Changing a nanobody against a RidA family protein, step by step

The target is a bacterial protein of the RidA family, and the binder is a nanobody, a single antibody domain. What follows reports computational predictions throughout: the structures and the outcomes are calculated, and no assay stands behind them.

Target sequence: MAQARQVFDNLRQTLAAAGCSFGDVVKVTLFLTDVSDRSRINSVRQEHFGASRPASTLVEVSALAVPGAKVEVEAIAVMPS
Starting nanobody sequence: QVQLQESGGGLVQAGGSLKLSCTASGLTSNNNIMGWFRQIARKKREFVASIYRPTGKTNYLDSVKGRFIISRDDAKNTLYLQMNSLKPEDTAVYYCAAIEVAGRIVRIGGLFYWGQGTQVTVSS

Computed backbone of the complex, before any changes:
């Protein structure tokens, strides 16, 4: 839970740099080292995205590049006009 | 590849001012966003200010709005952050960042380029 909230908070900060909010995200990809965390991760995702419905992929990977990382997120957003 | 070098950090008294600079090289187009983030001790890195280079549109963290001014000199590939009315709470390592944009599409996560950071310390 703590890593997931941190990852989504970091995403919020980087979206803000582009003038974007979670509503501007059209694709999100979540990488987990343990798919059994899926329902917890989905709770945190819903907390941040709310009513927004980006195309969403969640996969389990054997490891992430940062030692100790259990979750990573990548996003594609469209800047507001 | 893309390289960002910050300068201009230092020690300043509360109420004072500093101007940070960030020189960029290796960006493949002018269709990019440049900005500043800061790392306050024992806290998360937070967005401070950004500018979308094609339009000049700026975005600011609410707590710095009106005190910090982002600007650029495109001829020098340099980004500036004028920090006025500084408070002890502004003490942080300030990082320059850049992201390349395709049309209006931004790839977020692992796609930002970062500088090494410059320390800003505001004493009371």
């Amino acid at each position: 839970m703590a890593q997931a909230r941190q990852v989504f908070d970091n995403l919020r900060q980087t979206l803000a740099a582009a003038g974007c909010s979670f509503g501007d995200v059209v694709k999100v990809t979540l990488f987990l080292t343990d798919v059994s965390d899926r329902s917890r991760i989905n709770s945190v995702r819903q907390e941040h995205f709310g009513a927004s419905r980006p195309a969403s992929t969640l996969v389990e990977v054997s490891a992430l590049a940062v030692p100790g990382a259990k979750v990573e997120v990548e996003a594609i957003a469209v800047m507001p006009s | 590849q893309v390289q960002l070098q910050e300068s201009g950090g230092g020690l300043v008294q509360a109420g004072g001012s500093l101007k940070l600079s960030c020189t960029a090289s290796g960006l493949t187009s002018n269709n990019n966003i440049m900005g500043w983030f800061r790392q306050i001790a024992r806290k998360k890195r937070e967005f401070v200010a950004s500018i979308y280079r094609p339009t000049g549109k700026t975005n600011y963290l609410d707590s710095v709005k009106g005190r910090f001014i982002i600007s650029r000199d495109d001829a020098k590939n340099t980004l500036y952050l004028q920090m006025n009315s500084l408070k002890p709470e502004d003490t942080a390592v300030y990082y320059c960042a850049a992201i390349e944009v395709a049309g209006r599409i931004v790839r977020i996560g692992g796609l930002f380029y970062w500088g090494q950071g410059t320390q800003v310390t505001v004493s009371s």

Residues are numbered sequentially along each chain as shown, not by an antibody scheme. The site on the target combines a helix (Asp9 to Ala18), a strand (Val73 to Val78) and the loop residues Gly19 and Met79 to Ser81. Much of it is small or greasy, with acidic Asp9 and Glu74 towards its edges.

In the starting model, the binder's third loop (CDR3) lies along the target strand. Its Val106 and Ile108 pair backbone to backbone with target Ala77 and Ala75, and Arg104 does the same with Met79. Binder Ile108 also sits against target Leu11, Thr14 and Leu15. Binder framework residues Phe37, Phe47 and Lys44 cover the helix, with Lys44 forming a salt bridge to target Asp9. Binder Ile33, Ser50 and Tyr52, from the first two loops, meet target Ala17, Ala18 and Met79. In each step below, the template is the design being changed, and a variant replaces it only when it is predicted to bind better.

Q: Does the Tyr52His variant bind the target less or more avidly than the template?
A: About equally avidly, according to the prediction, so the template stays as it is. Tyr52 is in the binder's second loop (CDR2), where its ring rests on target Met79. His52 keeps that contact. A likely reason for the even result is that histidine, though smaller and more polar, still offers a flat aromatic ring to the methionine.

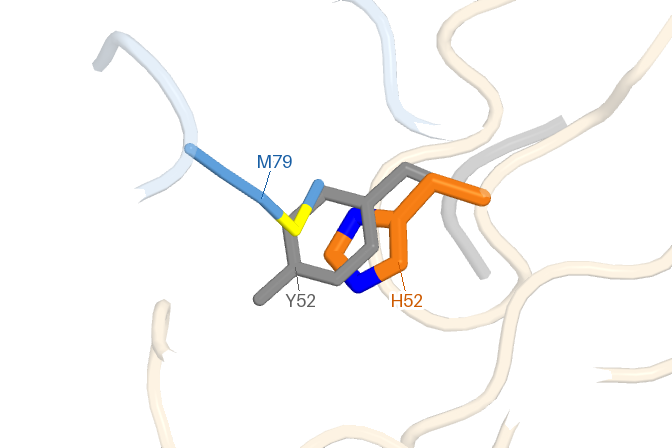
Close-up of Tyr52His with target residue Met79; the old side chain is gray, the new one orange and the target's residues blue. Here and below, any dashes link polar atoms that lie close in one sampled model; only those that persist from model to model count as bonds in the text.

Q: What does Ser50Tyr/Arg107Leu do to the strength of the complex?
A: It is predicted to weaken it greatly, and the template is kept. Ser50, in CDR2, sits against target Ala17, and its side chain hydrogen-bonds to that residue's backbone. Arg107, in CDR3, only grazes target Ala75 and Ile76. The model finds no reliable placement for the variant, so there are no new contacts to compare. Tyrosine's bulk may be hard to fit where a small serine sat, but the two changes can't be separated.

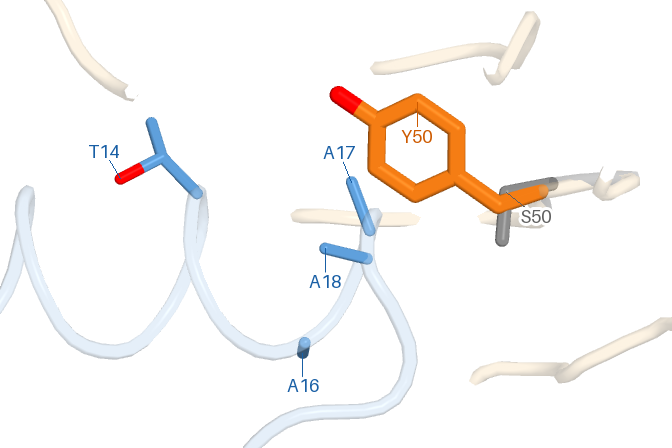
Close-up of Ser50Tyr, with the variant laid onto the earlier design's pose, beside target residues Thr14, Ala16, Ala17 and Ala18.

Q: Does the Val106Asn variant retain, exceed or fall short of the template's binding?
A: It falls far short in the prediction, and the template doesn't change. Val106, in CDR3, touches target Ala18 and Met79 with its side chain, while its backbone pairs with target Ala77. With asparagine there, the model has no dependable pose. This change is made alone, so the loss belongs to it. The probable cause is polarity: asparagine's amide is a poor match for the greasy surroundings that valine suits.

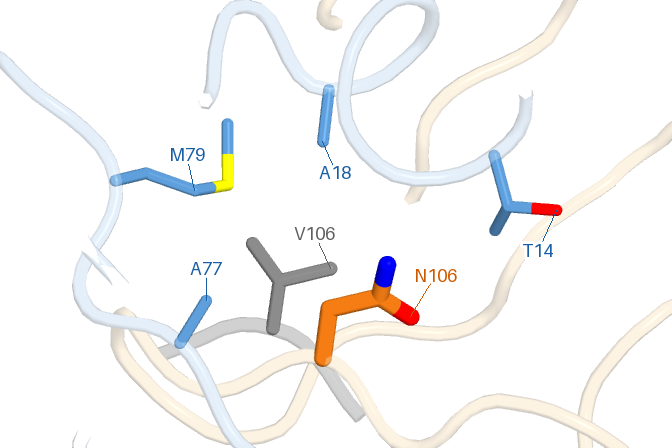
Close-up of Val106Asn with target residues Thr14, Ala18, Ala77 and Met79.

Q: Does Asn59Asp/Val106Ile strengthen how the binder holds onto the target?
A: No, binding is expected to get much weaker, and the template stands. Asn59, in CDR2, lies at the edge, just brushing target Ala16 and Gly19. Val106 is the CDR3 residue described above. The variant's placement can't be trusted, so its contacts explain nothing. The pair adds a negative charge at one position and a slightly larger side chain at the other, and the result doesn't say which matters more.

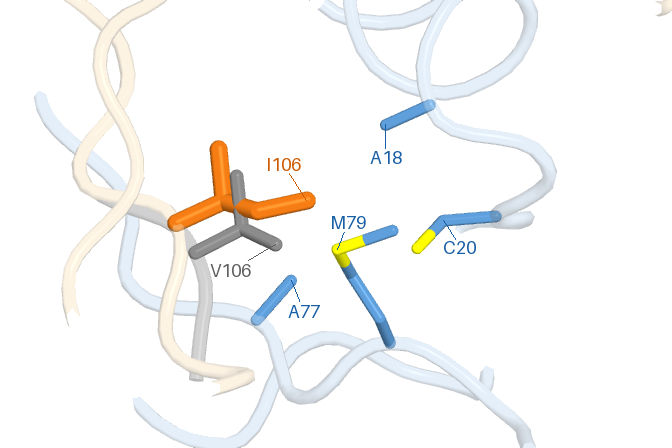
Close-up of Val106Ile with target residues Ala18, Cys20, Ala77 and Met79.

Q: What is the best estimate for Ser50Ile/Tyr52Leu: does it strengthen, weaken or preserve binding to the target?
A: It weakens binding severely, by this estimate, and the template is retained. Both residues are in CDR2. In the template, Ser50 hydrogen-bonds to the backbone of target Ala17, and Tyr52 covers target Met79. The variant has no pose worth reading. Isoleucine's side chain can't form a hydrogen bond like serine's, and leucine has no aromatic ring. Either loss could contribute, and the pair doesn't tell them apart.

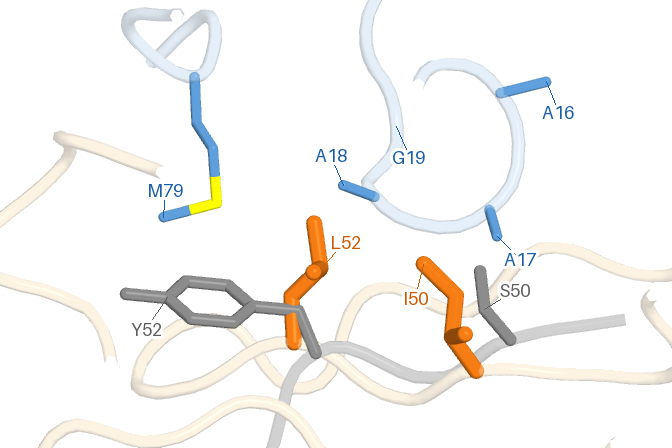
Close-up of Ser50Ile and Tyr52Leu with target residues Ala16, Ala17, Ala18, Gly19 and Met79.

Q: Does Gly110Ala make this nanobody a weaker binder of the target?
A: No, binding is predicted to be essentially unchanged, and the template carries on as before. Gly110 is in CDR3 but has no steady contact with the target, and neither does Ala110. Adding a single methyl group at a position that doesn't touch the target plausibly costs little.

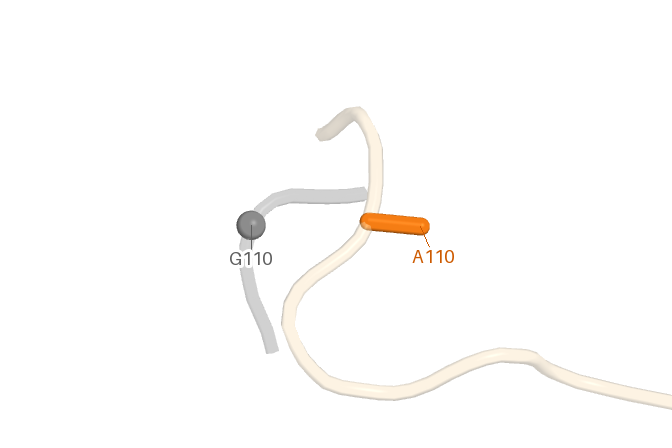
Close-up of Gly110Ala, with no target residue near enough to be drawn.

Q: Does the Phe112Leu variant bind less or more avidly than the template?
A: Neither, as far as the prediction can tell, and the template is left alone. Phe112, near the end of CDR3, lies against target Thr14. Leu112 makes only a light touch there. Leucine is smaller than phenylalanine but still hydrophobic, which may be enough at this position.

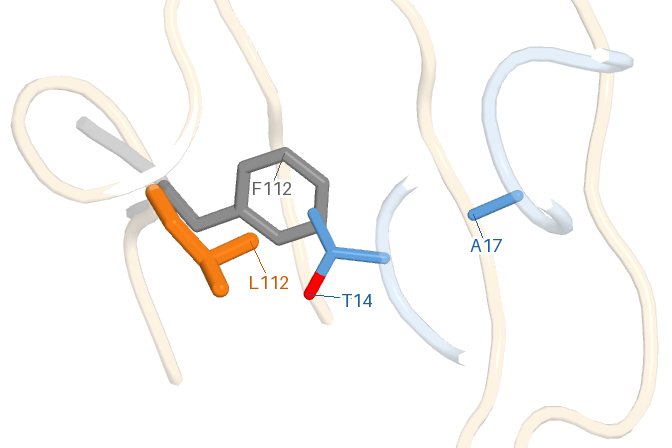
Close-up of Phe112Leu with target residues Thr14 and Ala17.

Q: What does Phe112Val do to the strength of the complex?
A: Nothing notable is predicted, and the template remains. This is the same CDR3 position with a still smaller side chain. Val112, like leucine, makes only slight contact with target Thr14. It seems that the full phenylalanine ring isn't essential here, provided the replacement is hydrophobic.

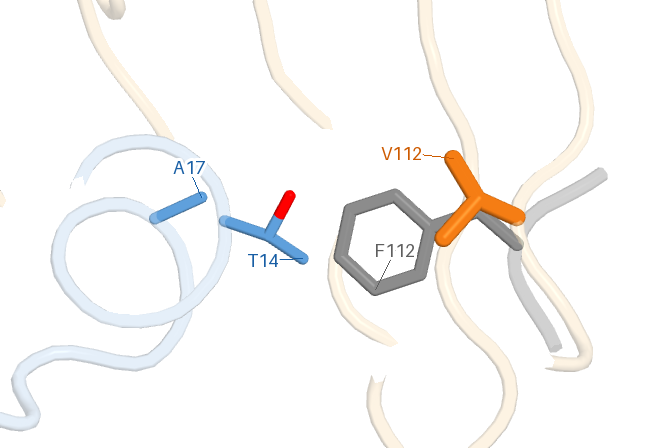
Close-up of Phe112Val with target residues Thr14 and Ala17.

Q: Does Ile33Val/Arg104Phe retain, exceed or fall short of the template's binding?
A: It is modelled as falling short, and the template is not replaced. Ile33, in the binder's first loop (CDR1), touches target Ala18 and Met79; the shorter Val33 keeps only Ala18. Arg104, in CDR3, rests on target Val78, and its side chain hydrogen-bonds to the backbone of Met79. Phe104 keeps the backbone pairing with Met79 but loses both of those contacts. Binder Arg107 gains a contact with target Glu74. Phenylalanine's side chain can't form arginine's hydrogen bond, a likely part of the loss, though Ile33Val may share in it.

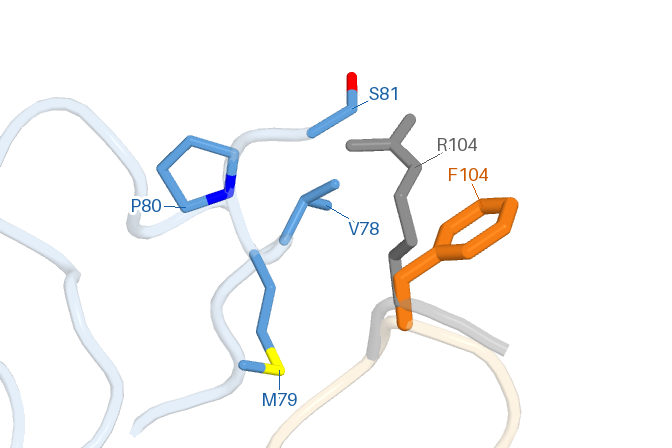
Close-up of Arg104Phe with target residues Val78, Met79, Pro80 and Ser81.

Q: Does Ala102Glu/Ile108Leu strengthen how the binder holds onto the target?
A: Yes, stronger binding is predicted, and both changes are carried into the new template. Both positions are in CDR3. Residue 102 has no steady contact with the target before or after. Leu108 keeps everything Ile108 had: target Leu11, Thr14, Leu15 and Ala75, plus the backbone pairing with Ala75. The listed contacts therefore don't explain the gain, and it can't be assigned to either change.

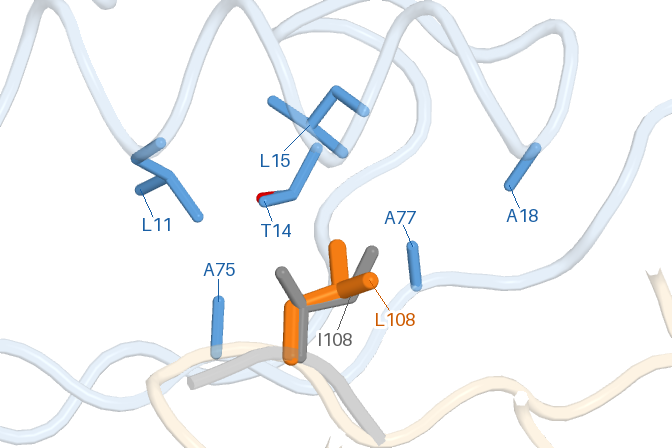
Close-up of Ile108Leu with target residues Leu11, Thr14, Leu15, Ala18, Ala75 and Ala77.

Q: What is the best estimate for Asn59Gln/Phe112Ile: does it strengthen, weaken or preserve binding?
A: It preserves it, by this estimate, and the template stays put. In CDR2, Asn59 brushes target residues Ala16 to Gly19, while the longer Gln59 settles against Gly19. In CDR3, Ile112 keeps the contact with target Thr14 that Phe112 had. The even result fits a modest change at the edge and a swap of one hydrophobic side chain for another.

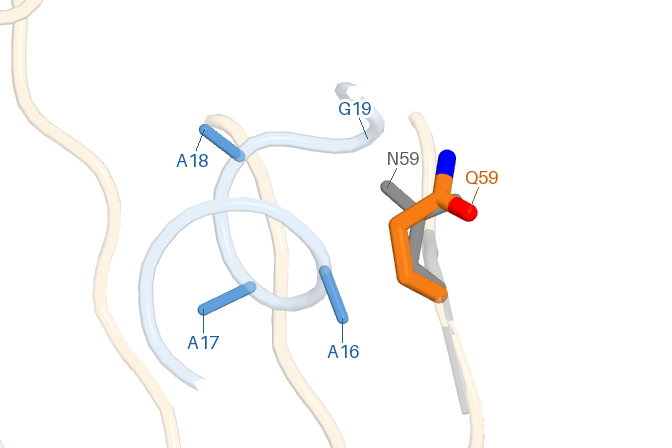
Close-up of Asn59Gln with target residues Ala16, Ala17, Ala18 and Gly19.

Q: Does Val106Ile/Arg107Pro make this nanobody a weaker binder of the target?
A: Yes, weaker by prediction, so the template is kept. Both residues are neighbours in CDR3. Ile106 keeps its backbone pairing with target Ala77 and its contact with Met79, but loses Ala18. Pro107 still grazes Ala75 and no longer reaches Ile76. Isoleucine's extra bulk may fit less well than valine, and proline stiffens a backbone, but the pair leaves the cause open.

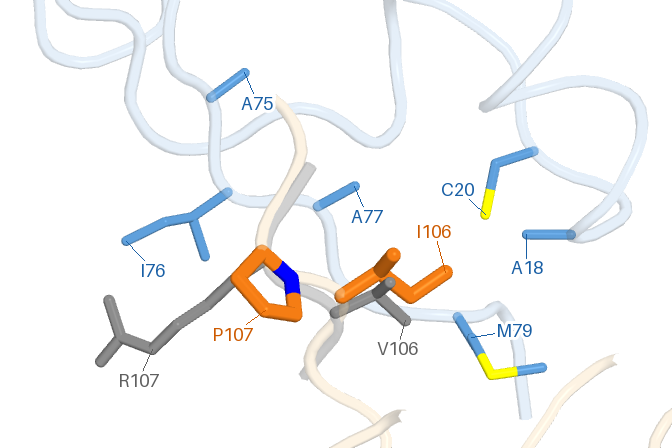
Close-up of Val106Ile and Arg107Pro with target residues Ala18, Cys20, Ala75, Ile76, Ala77 and Met79.

Q: Does the Ile33Thr/Val106Ile variant bind less or more avidly than the template?
A: Far less avidly, the model predicts, and the template holds. In the template, binder Ile33 and Val106 both sit against target Ala18 and Met79. No trustworthy pose comes out for the variant, so its contacts are unknown. Threonine is more polar than isoleucine, which may suit this greasy spot poorly, though Val106Ile changes the same area at the same time.

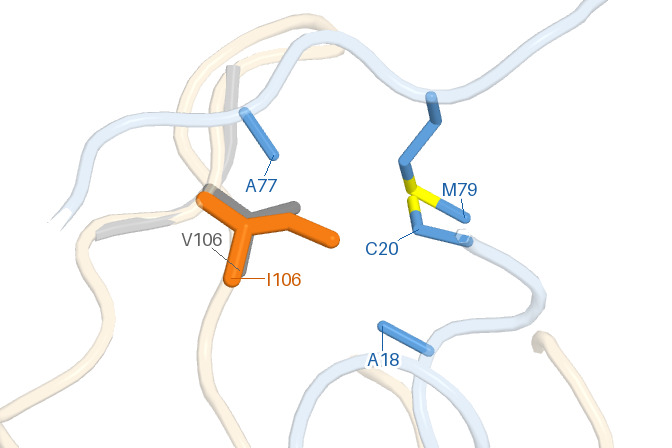
Close-up of Val106Ile with target residues Ala18, Cys20, Ala77 and Met79.

Q: What does Leu111Phe do to the strength of the complex?
A: It is predicted to strengthen it, and Phe111 joins the template. Leu111, in CDR3, has no steady contact with the target. Phe111 rests against target Glu74, and binder Phe37 also gains a contact with target Thr14. The change is made alone, so the gain is its own. The larger side chain probably helps by covering surface that leucine left open.

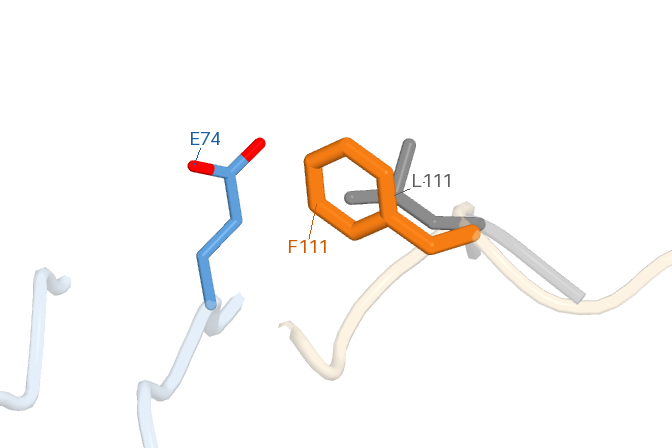
Close-up of Leu111Phe with target residue Glu74.

Q: Does Ser50Tyr/Asn59Gly retain, exceed or fall short of the template's binding?
A: It falls well short in the prediction, and the template is unchanged. Tyr50 does find a place, touching target Ala16 and Ala17 and hydrogen-bonding through its side chain to the backbone of Ala16 rather than Ala17. Gly59 loses Asn59's light contacts. Elsewhere, binder Phe37 lets go of target Gln13, and Lys44 loses Asp9 along with its salt bridge. Tyrosine's size may push the binder out of place, though Asn59Gly could also contribute.

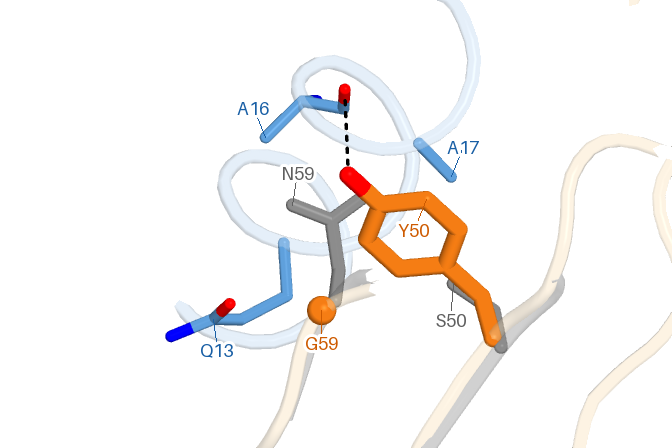
Close-up of Ser50Tyr and Asn59Gly, with the old binder laid onto the new pose, beside target residues Gln13, Ala16 and Ala17.

Q: Does Arg107Phe/Phe112Lys strengthen how the binder holds onto the target?
A: No, much weaker binding is expected, and the template goes forward untouched. Phe107 gains a contact with target Ile76. Lys112, however, loses the contacts Phe112 made with target Thr14 and Ala17. Binder Phe111 moves onto those two residues, while Phe37 gives up Gln13, Thr14 and Ala17. A charged lysine is a plausible misfit where a hydrophobic side chain sat, but Arg107Phe can't be cleared.

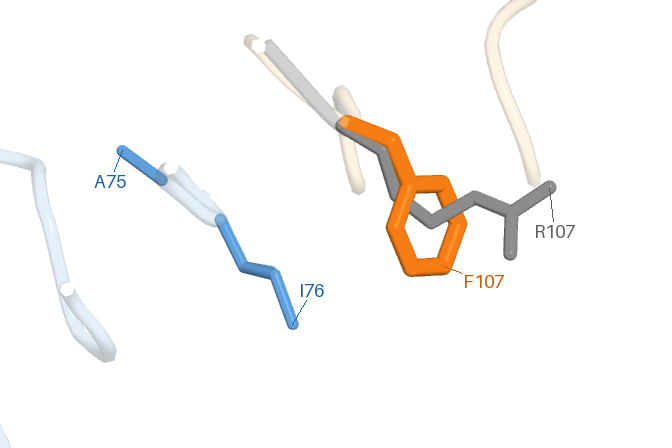
Close-up of Arg107Phe with target residues Ala75 and Ile76.

Q: What is the best estimate for Gly110Thr: does it strengthen, weaken or preserve binding?
A: It weakens binding, by this estimate, and the template keeps its glycine. Thr110 gains a hydrogen bond with target Glu74, while neighbouring Phe112 loses its contact with target Ala17. A new hydrogen bond evidently doesn't guarantee a better prediction. Threonine's added bulk may disturb the loop, though the contacts alone don't settle it.

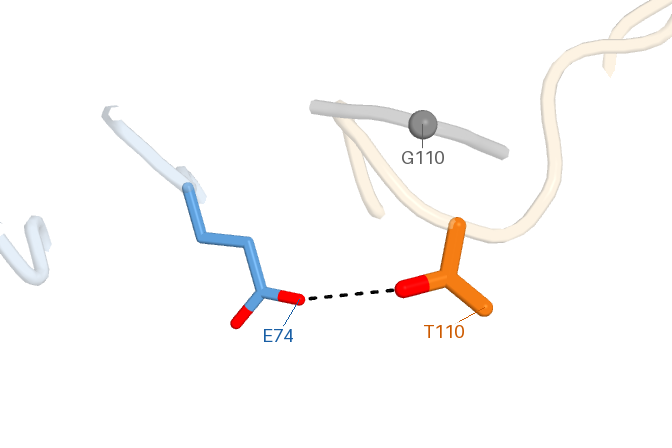
Close-up of Gly110Thr with target residue Glu74.

Q: Does Ile33Gln/Phe112Met make this nanobody a weaker binder of the target?
A: Yes, much weaker in the prediction, so the template remains in place. Gln33 hydrogen-bonds through its side chain to the backbone of target Ala18 but loses Met79. Met112 keeps Thr14 and loses Ala17. Binder Phe37 also drops Thr14, and Lys44 drops Asp9. Placing a polar glutamine where isoleucine met a methionine is a likely cost, but the two changes are not separated.

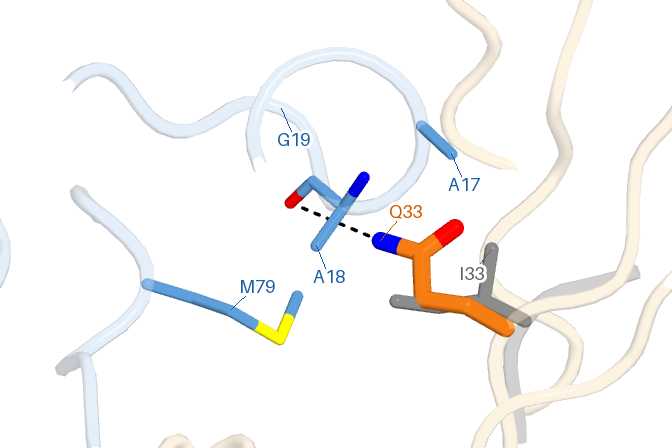
Close-up of Ile33Gln with target residues Ala17, Ala18, Gly19 and Met79.

Q: Does the Asn59His/Leu108Phe variant bind less or more avidly than the template?
A: More avidly, by prediction, and both changes enter the template. His59 sits firmly against target Gly19, where Asn59 only brushed the surface. Phe108 keeps all of Leu108's contacts, including the backbone pairing with target Ala75, and adds Ala77. The larger hydrophobic ring probably covers more of this greasy patch, though His59 may share the credit.

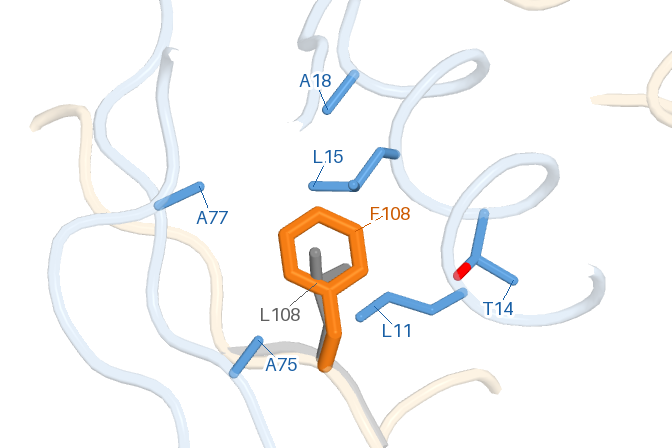
Close-up of Leu108Phe with target residues Leu11, Thr14, Leu15, Ala18, Ala75 and Ala77.

This last variant is the best design overall, and its predicted binding is far stronger than the starting nanobody's. It differs from the start by Asn59His, Ala102Glu, Ile108Phe and Leu111Phe.

Final nanobody sequence: QVQLQESGGGLVQAGGSLKLSCTASGLTSNNNIMGWFRQIARKKREFVASIYRPTGKTHYLDSVKGRFIISRDDAKNTLYLQMNSLKPEDTAVYYCAAIEVEGRIVRFGGFFYWGQGTQVTVSS

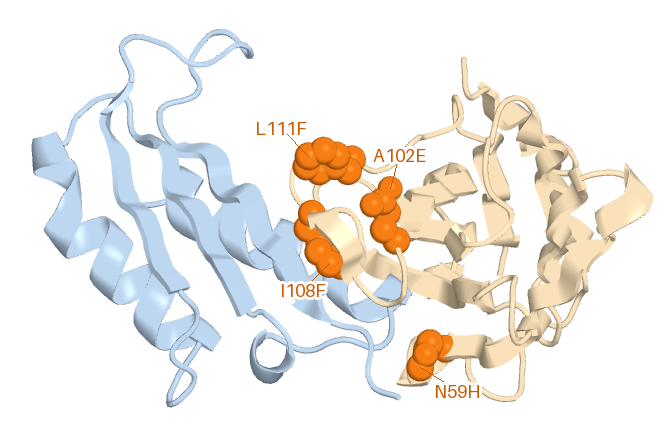
The whole final complex, with the target in pale blue, the binder in pale orange and the side chains that differ from the start as orange spheres.

What does this target want from a binder? The predictions favor a hydrophobic CDR3 running along the target strand. At binder position 108, a large hydrophobic side chain suits the patch formed by target Leu11, Thr14, Leu15 and Ala75; leucine and then phenylalanine both came with gains, though each had a partner change. At 111, phenylalanine is favored on its own evidence. At 106, valine is the safest choice: asparagine alone is heavily penalized, and isoleucine did poorly in every pair that included it.

Position 112 accepts leucine or valine in place of phenylalanine, while the pairs containing lysine or methionine there fell far behind. Position 110 tolerates alanine but not threonine, so small is preferred. At 104, arginine looks worth keeping for its hydrogen bond to the backbone of target Met79, although its replacement was tested only alongside another change.

In the other loops, the predictions favor isoleucine at 33, small serine at 50 and an aromatic ring at 52, where histidine does as well as tyrosine. The evidence at 33 and 50 comes only from pairs. Position 59 sits at the edge, and histidine there belongs to the best design without being proven alone. Framework Phe37, Phe47 and Lys44 were never changed, but they cover the target helix, and several poor variants lost contacts made by Phe37 or Lys44.

The things to avoid, then, are polar side chains facing the greasy centre, bulk at position 50, and a new hydrogen bond bought at the expense of the surrounding fit.